# Fitting a helical minibinder to a MarR-family regulator

This site asks one small protein to satisfy several kinds of chemistry at once. The target, a MarR-family DNA-binding transcriptional regulator from Alphaproteobacteria, presents a proline-rich loop, helices bearing both positive and negative charges, and an aromatic and aliphatic patch. The binder has 85 residues and two helices with which to match them.

Target sequence: MSILSPQNSIPDALPGPPFFGALLRVVWQHVRDRMLQAIHEAGFADFQEAHFAVFSFPLPDGMRPSELARQKRMSRQAVNYLLSQLEDLGYVERRAADGSDRRLVYLTPRGHEVVAAIFGCLRQLHEQWSKEVGKERFDDFVDVLKQLSTKAQEPTNR

Starting binder: MSEKEKEEKEKILKEILEKFAKRFEEVKKRFQEAAEQYLKDNPDLSEEQKERVRLWFAEQMADQLDQLNRALYEAIDIVNAIFNQ

Predicted starting complex, target first:
Amino acid sequence: MSILSPQNSIPDALPGPPFFGALLRVVWQHVRDRMLQAIHEAGFADFQEAHFAVFSFPLPDGMRPSELARQKRMSRQAVNYLLSQLEDLGYVERRAADGSDRRLVYLTPRGHEVVAAIFGCLRQLHEQWSKEVGKERFDDFVDVLKQLSTKAQEPTNR
Amino acid sequence: MSEKEKEEKEKILKEILEKFAKRFEEVKKRFQEAAEQYLKDNPDLSEEQKERVRLWFAEQMADQLDQLNRALYEAIDIVNAIFNQ
């Protein structure tokens, strides 16, 4: 439970309207739930929620585990364990590149099918929400998300 | 690390992953049921008030799932540290 401001009163335990950050969290969790369901319905019942931490989206071929750990703010050990689980399940493989001891992560054909299920789910959600809120409104929403995402990756001005 | 230690480590990590997978589903179920029960216990709420309740429970669920993900990563790190001494 969070308290948004000392001046706000909480009437009768009924919650007030959430800030936009809470809305983003709720919508993102719903998207994750729908993606996991779609993966399972496509026949990949052994794919677990924890695997989303290292099954990047989109997952580039040739990803370094150390880069993935940095991007996800995880230890290399945790990333390597979850990647090993995905490898054991047949979704990814690791291959040495250029003769070095370092291995890069690649999707297997089975891993590509999971990605296809995810993209199918996202297209379905896009169509569903566009119909529910109106195409122009939803397109504007997506454009705003793109703008905010771009700004979030920029260095902060002093 | 011996072959027995590798097998023991892998067994422990697999059990942790399985327990967390079950816990993720339990959290989702718990908050869905709590939201339904709250609305059942408060039938006179307006549609706007019902929406606020559903959003509140959905946010609490999302927060707990995020905390559970972090706890999982920490559990993996602890096991790795124990077996790498």

All structures and outcomes here are computed, and none has been checked by experiment. Mutations are always in the binder, and each variant is made from and compared with the working design, the best so far.

## Around the target's Gln48

The predicted effect of Leu17 to Phe, Lys28 to Leu and Tyr38 to Met is much weaker binding. Leu17 originally rests against the target's Gln48 and Gln85, Lys28 forms salt bridges with its Asp33 and Glu49, and Tyr38 grazes its Leu14. The variant cannot be placed reliably. Leucine cannot pair with acids, a plausible cost, though the other mutations may contribute.

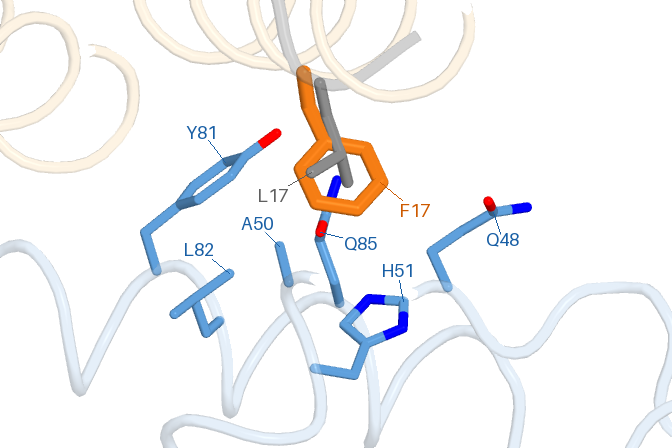
Leu17 to Phe near the target's Gln48, Tyr81 and Gln85, with the old side chain gray, the new one orange and target residues blue. Here and below, any dashes link polar atoms that lie close in one sampled model; the text goes by what most predictions agree on, which may be fewer bonds.

Per the model, Lys14 to Ile, Ala21 to Tyr and Asn80 to His probably lower affinity. Tyr21 lies against the target's Gln48 and Ala50, where alanine only brushed Gln48. Position 14 stays marginal, and position 80 still meets the target's Gln77. These contacts do not explain the decline.

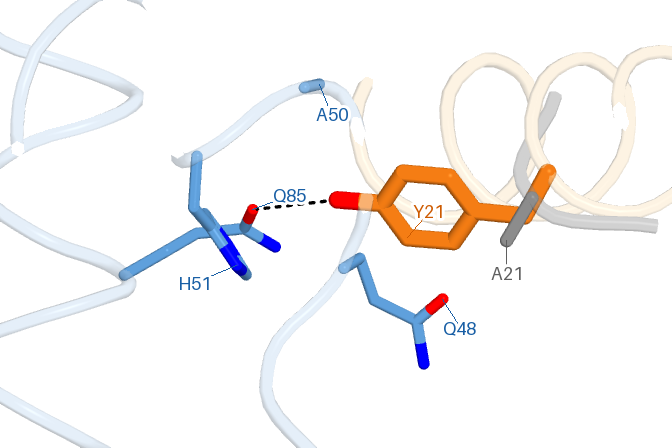
Ala21 to Tyr beside the target's Gln48 and Ala50.

## The charged middle

Phe24 to His, Glu59 to Arg and Leu65 to Phe are flagged for a drop in predicted affinity. The positions keep their respective target partners, Glu49, Ala22 and Gln29, but the binder's Lys28 loses its salt bridges. That may outweigh relief of the repulsion between binder Glu25 and target Glu49. Arg59 also brings positive charge near the target's Arg25.

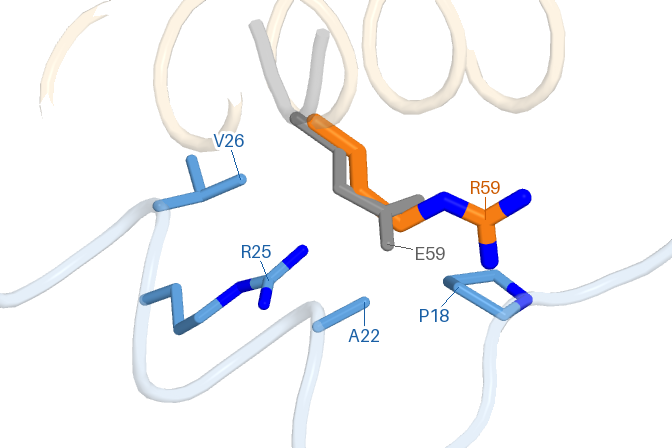
Glu59 to Arg near the target's Ala22 and Arg25.

With Leu45 to Phe, Ala62 to Leu and Leu65 to Glu, expected affinity is far below the working design's. No dependable complex emerges. Leu45 was peripheral, whereas Ala62 sat against the target's Arg25 and Gln29, and Leu65 against Gln29. Crowding at 62 or a poorly solvated charge at 65 could be responsible.

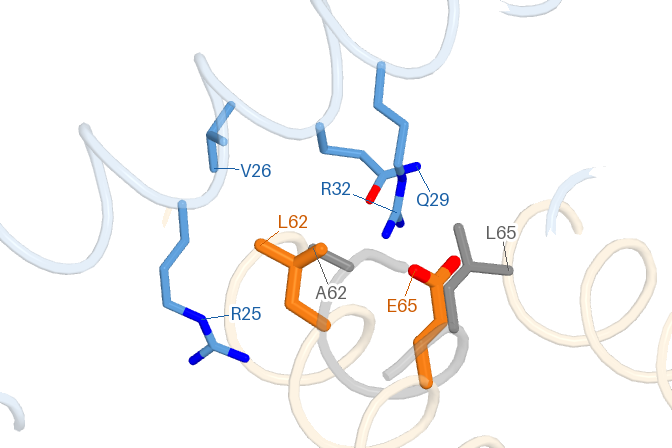
Ala62 to Leu and Leu65 to Glu opposite the target's Arg25 and Gln29.

In silico, Phe24 to Leu, Lys28 to Arg and Ala58 to Val reduce affinity sharply. Yet Leu24 still meets the target's Glu49, Arg28 bridges to its Asp33 and Glu49, and Val58 touches its Val26. The binder's Phe20 even gains the target's Ala50. The contacts leave this loss unexplained, a reminder that keeping the same partners does not guarantee the same fit.

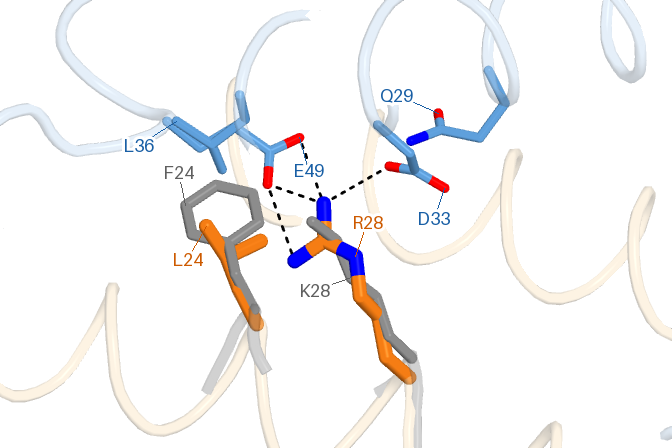
Lys28 to Arg and Phe24 to Leu near the target's Asp33 and Glu49.

Phe24 to Arg, Ala34 to Lys and Glu59 to Asp are expected to weaken binding. Asp59 adds a salt bridge to the target's Arg25, and Lys34 skims its Leu4 and Asn8. Arg24, however, only grazes the target's Glu49, against which the phenyl ring rested. Losing that flat surface may cost more than the bridge returns.

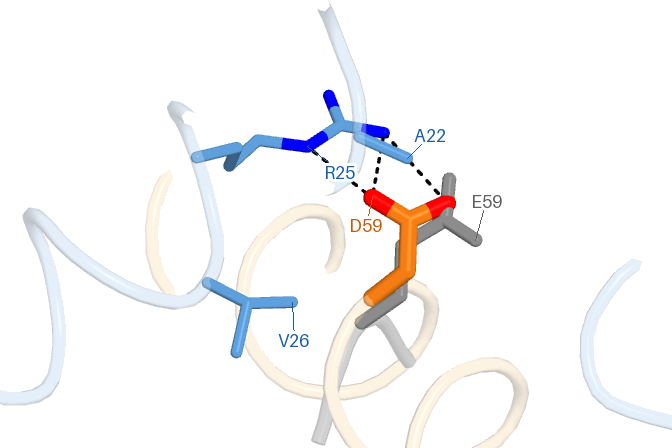
Glu59 to Asp beside the target's Ala22 and Arg25.

## The nonpolar flanks

According to the model, Trp56 to Gln, Ala58 to Arg and Ile76 to Leu probably lower affinity greatly. Before mutation, Trp56 covers the target's Pro15, Ala58 its Val26, and Ile76 its Ala78, Tyr81 and Leu82. Afterwards the binder's position is uncertain. Removing a ring from proline and pushing a long cation toward valine are both plausible penalties.

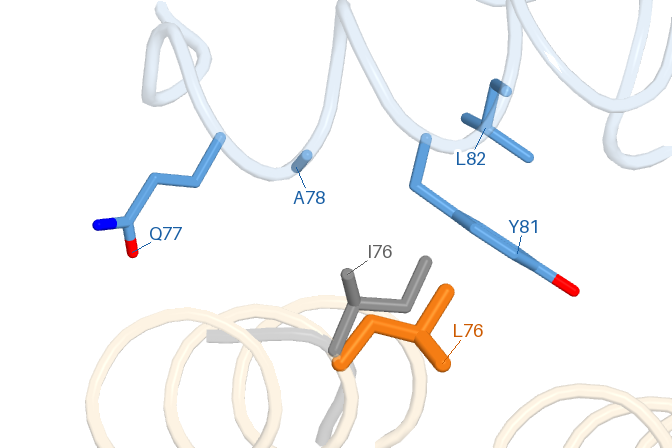
Ile76 to Leu, overlaid on the earlier design's pose, beside the target's Ala78, Tyr81 and Leu82.

Phe24 to Tyr, Tyr38 to Phe and Tyr73 to Phe register as level in predicted affinity. Tyr24 stays on the target's Glu49, Phe38 finds its Ile10, and Phe73 adds its Leu82 to Ala53 and Met74. Every ring survives, suggesting that the hydroxyl groups matter little.

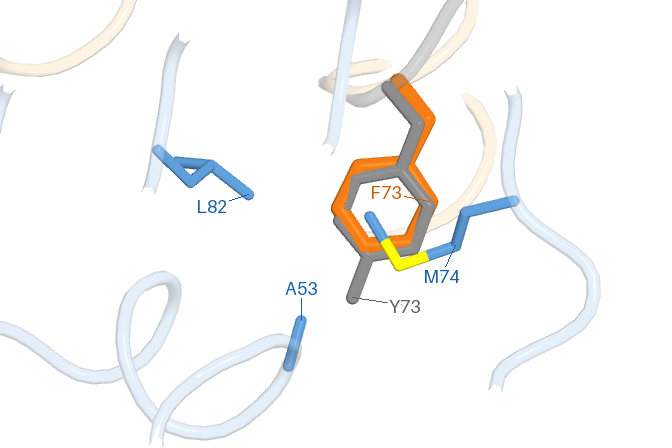
Tyr73 to Phe among the target's Ala53, Met74 and Leu82.

For Leu13 to Ile, Met61 to Pro and Arg70 to Phe, modelled affinity is much lower than the working design's. The complex is no longer reliably predicted. Leu13 had both packing and a backbone hydrogen bond with the target's Tyr81, while the other two were marginal. Proline lacks a backbone NH and may disrupt the second helix, even from a position that hardly meets the target.

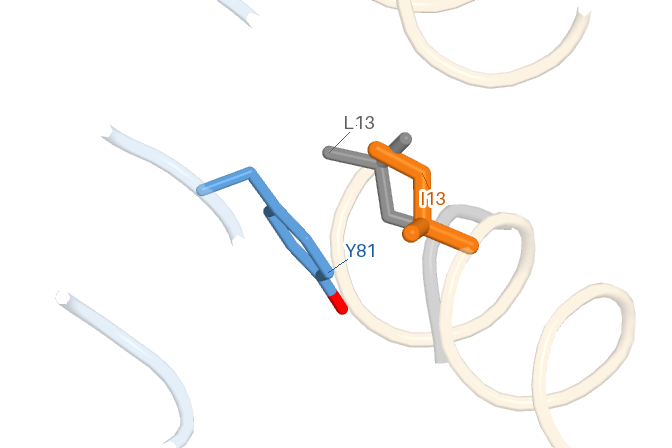
Leu13 to Ile next to the target's Tyr81.

Computed affinity falls steeply with Ala21 to Gln, Arg52 to Met and Tyr73 to Phe. Gln21 settles against the target's Gln48, and Phe73 retains its Ala53 and Met74. Met52 gives up arginine's contact with the target's Pro17 and only brushes Pro15. Since Phe73 was tolerated earlier, suspicion falls on positions 21 and 52.

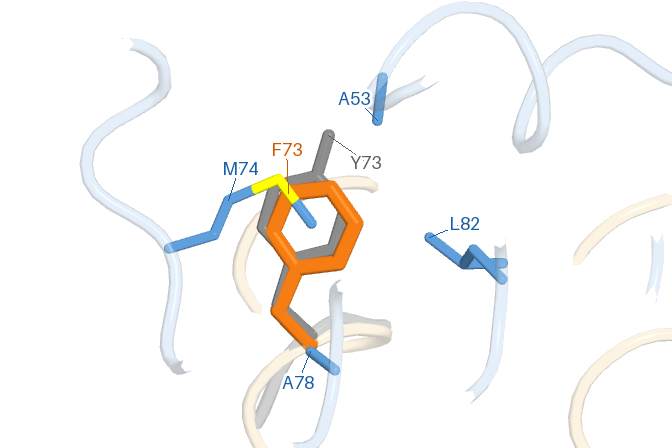
Tyr73 to Phe facing the target's Ala53 and Met74.

## The Tyr81 patch and the proline-rich loop

The predicted result of Leu17 to Met, Arg52 to Asp and Asn80 to Phe is stronger binding. Met17 trades the target's Gln48 for Tyr81 and Leu82 while keeping Gln85, and Phe80 adds Tyr81 to its Gln77 contact. A flexible thioether and a ring plausibly cover this nonpolar patch better. Asp52 meets the target's Gly16 as well as Pro17, and binder Glu59 now bridges to target Arg25. This variant becomes the working design.

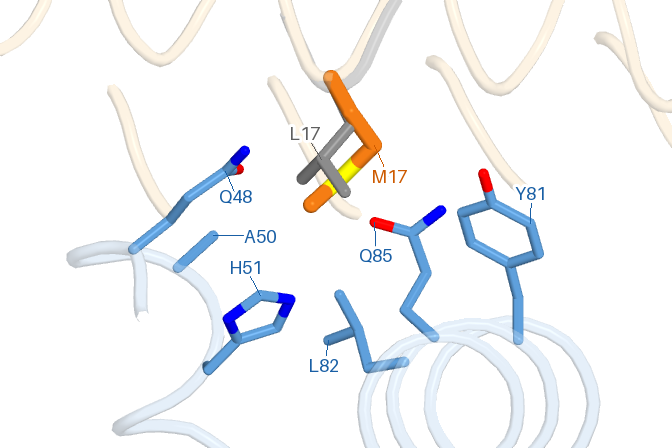
Leu17 to Met near the target's Tyr81, Leu82 and Gln85.

The model suggests that Glu59 to Asp, Asp63 to Gln and Tyr73 to His probably boost affinity. Asp59 keeps the salt bridge to the target's Arg25, while Gln63 exchanges its own bridge for packing against that arginine. His73 holds the target's Met74 but leaves Ala53. Perhaps a single acid serves Arg25 with less mutual repulsion, although Asp59 also appeared in a variant predicted to be weaker and no mutation is isolated. All three are carried forward.

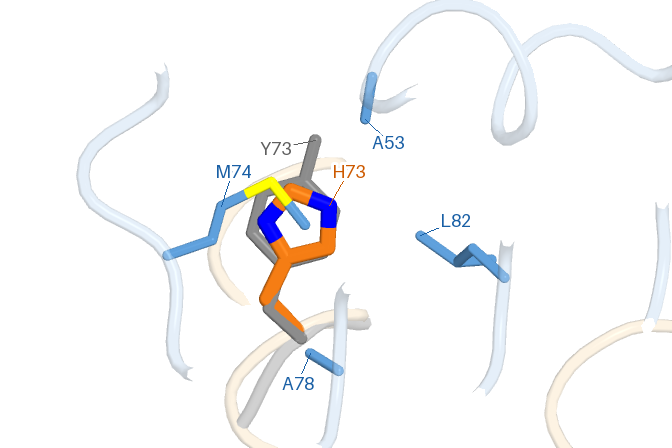
Tyr73 to His near the target's Ala53 and Met74.

Arg23 to Lys, Ala34 to Phe and Ile76 to Leu leave predicted affinity flat. Position 23 remains away from the interface, and Phe34 reaches the target's Ser9. Leu76 keeps the target's Tyr81 but loses Ala78 and Leu82, while the binder's Phe80 picks up Ala78. Gains and losses may cancel, and the working design stands.

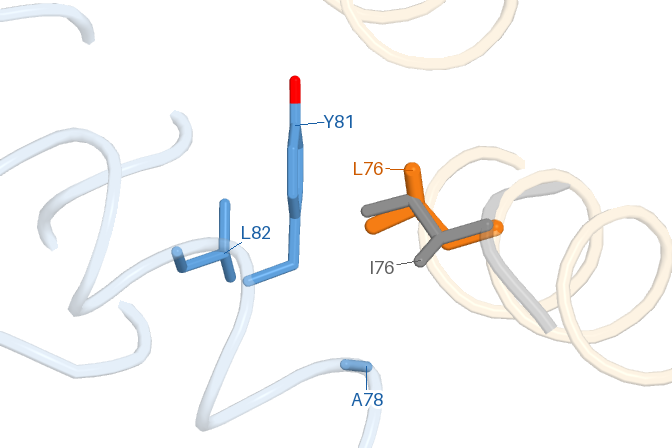
Ile76 to Leu by the target's Ala78, Tyr81 and Leu82.

Met17 to His, Trp56 to Tyr and Gln64 to Thr put expected affinity below the working design's. His17 hydrogen-bonds to the target's Gln85 but abandons Tyr81 and Leu82, and the binder's Ile76 also loses Leu82. Tyr56 hydrogen-bonds to the backbone of the target's Ser9, and Thr64 reaches its Leu4. These additions apparently fail to repay the lost nonpolar cover.

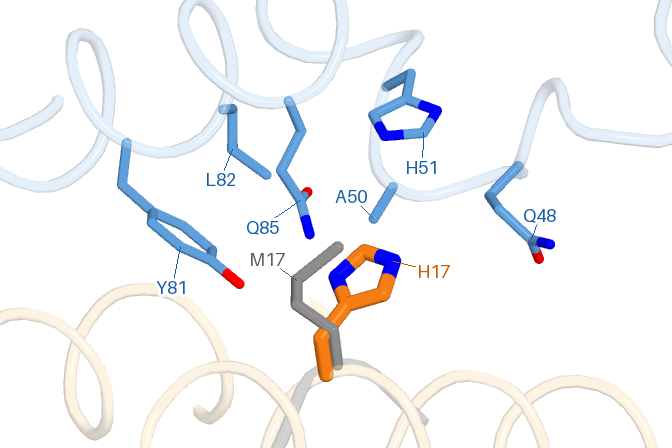
Met17 to His near the target's Tyr81, Leu82 and Gln85.

In silico, Tyr38 to Phe, Asp52 to Arg and Trp56 to Tyr give affinity on par with the working design, which is retained. Position 38 shifts from the target's Pro11 to Ile10, and Arg52 only skims the loop. Tyr56 keeps the target's Pro11 and Pro15 but loses Ile10. This tolerance hints that the earlier gain owed more to Met17 or Phe80 than to Asp52, and that His17 was costlier than Tyr56.

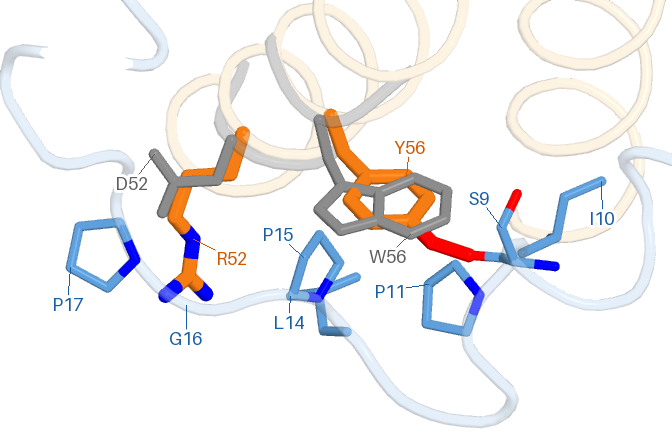
Trp56 to Tyr and Asp52 to Arg along the target's Pro11, Pro15 and Pro17.

## The whole interface

The best design carries Met17, Asp52, Asp59, Gln63, His73 and Phe80. It has a confidently modelled interface and is predicted to bind far better than the start.

Final binder: MSEKEKEEKEKILKEIMEKFAKRFEEVKKRFQEAAEQYLKDNPDLSEEQKEDVRLWFADQMAQQLDQLNRALHEAIDIVFAIFNQ

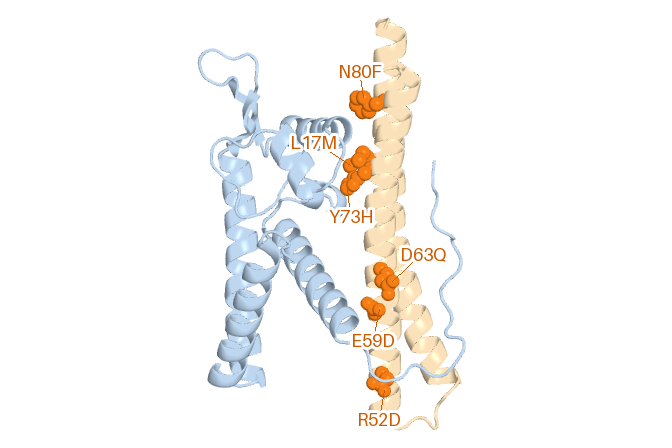
The final complex, with the target pale blue, the binder pale orange and side chains that differ from the start as orange spheres.

The predictions favor nonpolar cover for the target's Tyr81 and Leu82, supplied by binder Leu13, Met17, Ile76 and Phe80. Along the proline-rich loop they favor an aromatic residue at binder position 56, with Asp or Arg acceptable at 52. In the middle, they favor Lys28 opposite the target's Asp33 and Glu49, Phe or Tyr at 24, and an acid at 59 with neutral Gln63 facing the target's Arg25. Position 73, beside the target's Met74, accepts several rings.

Because mutations came in groups, the cautions are inferences. The predictions argue against enlarging the binder's alanines at 21, 58 and 62, replacing its Leu65, placing proline within a helix, or trading nonpolar contact at 17 for a hydrogen bond.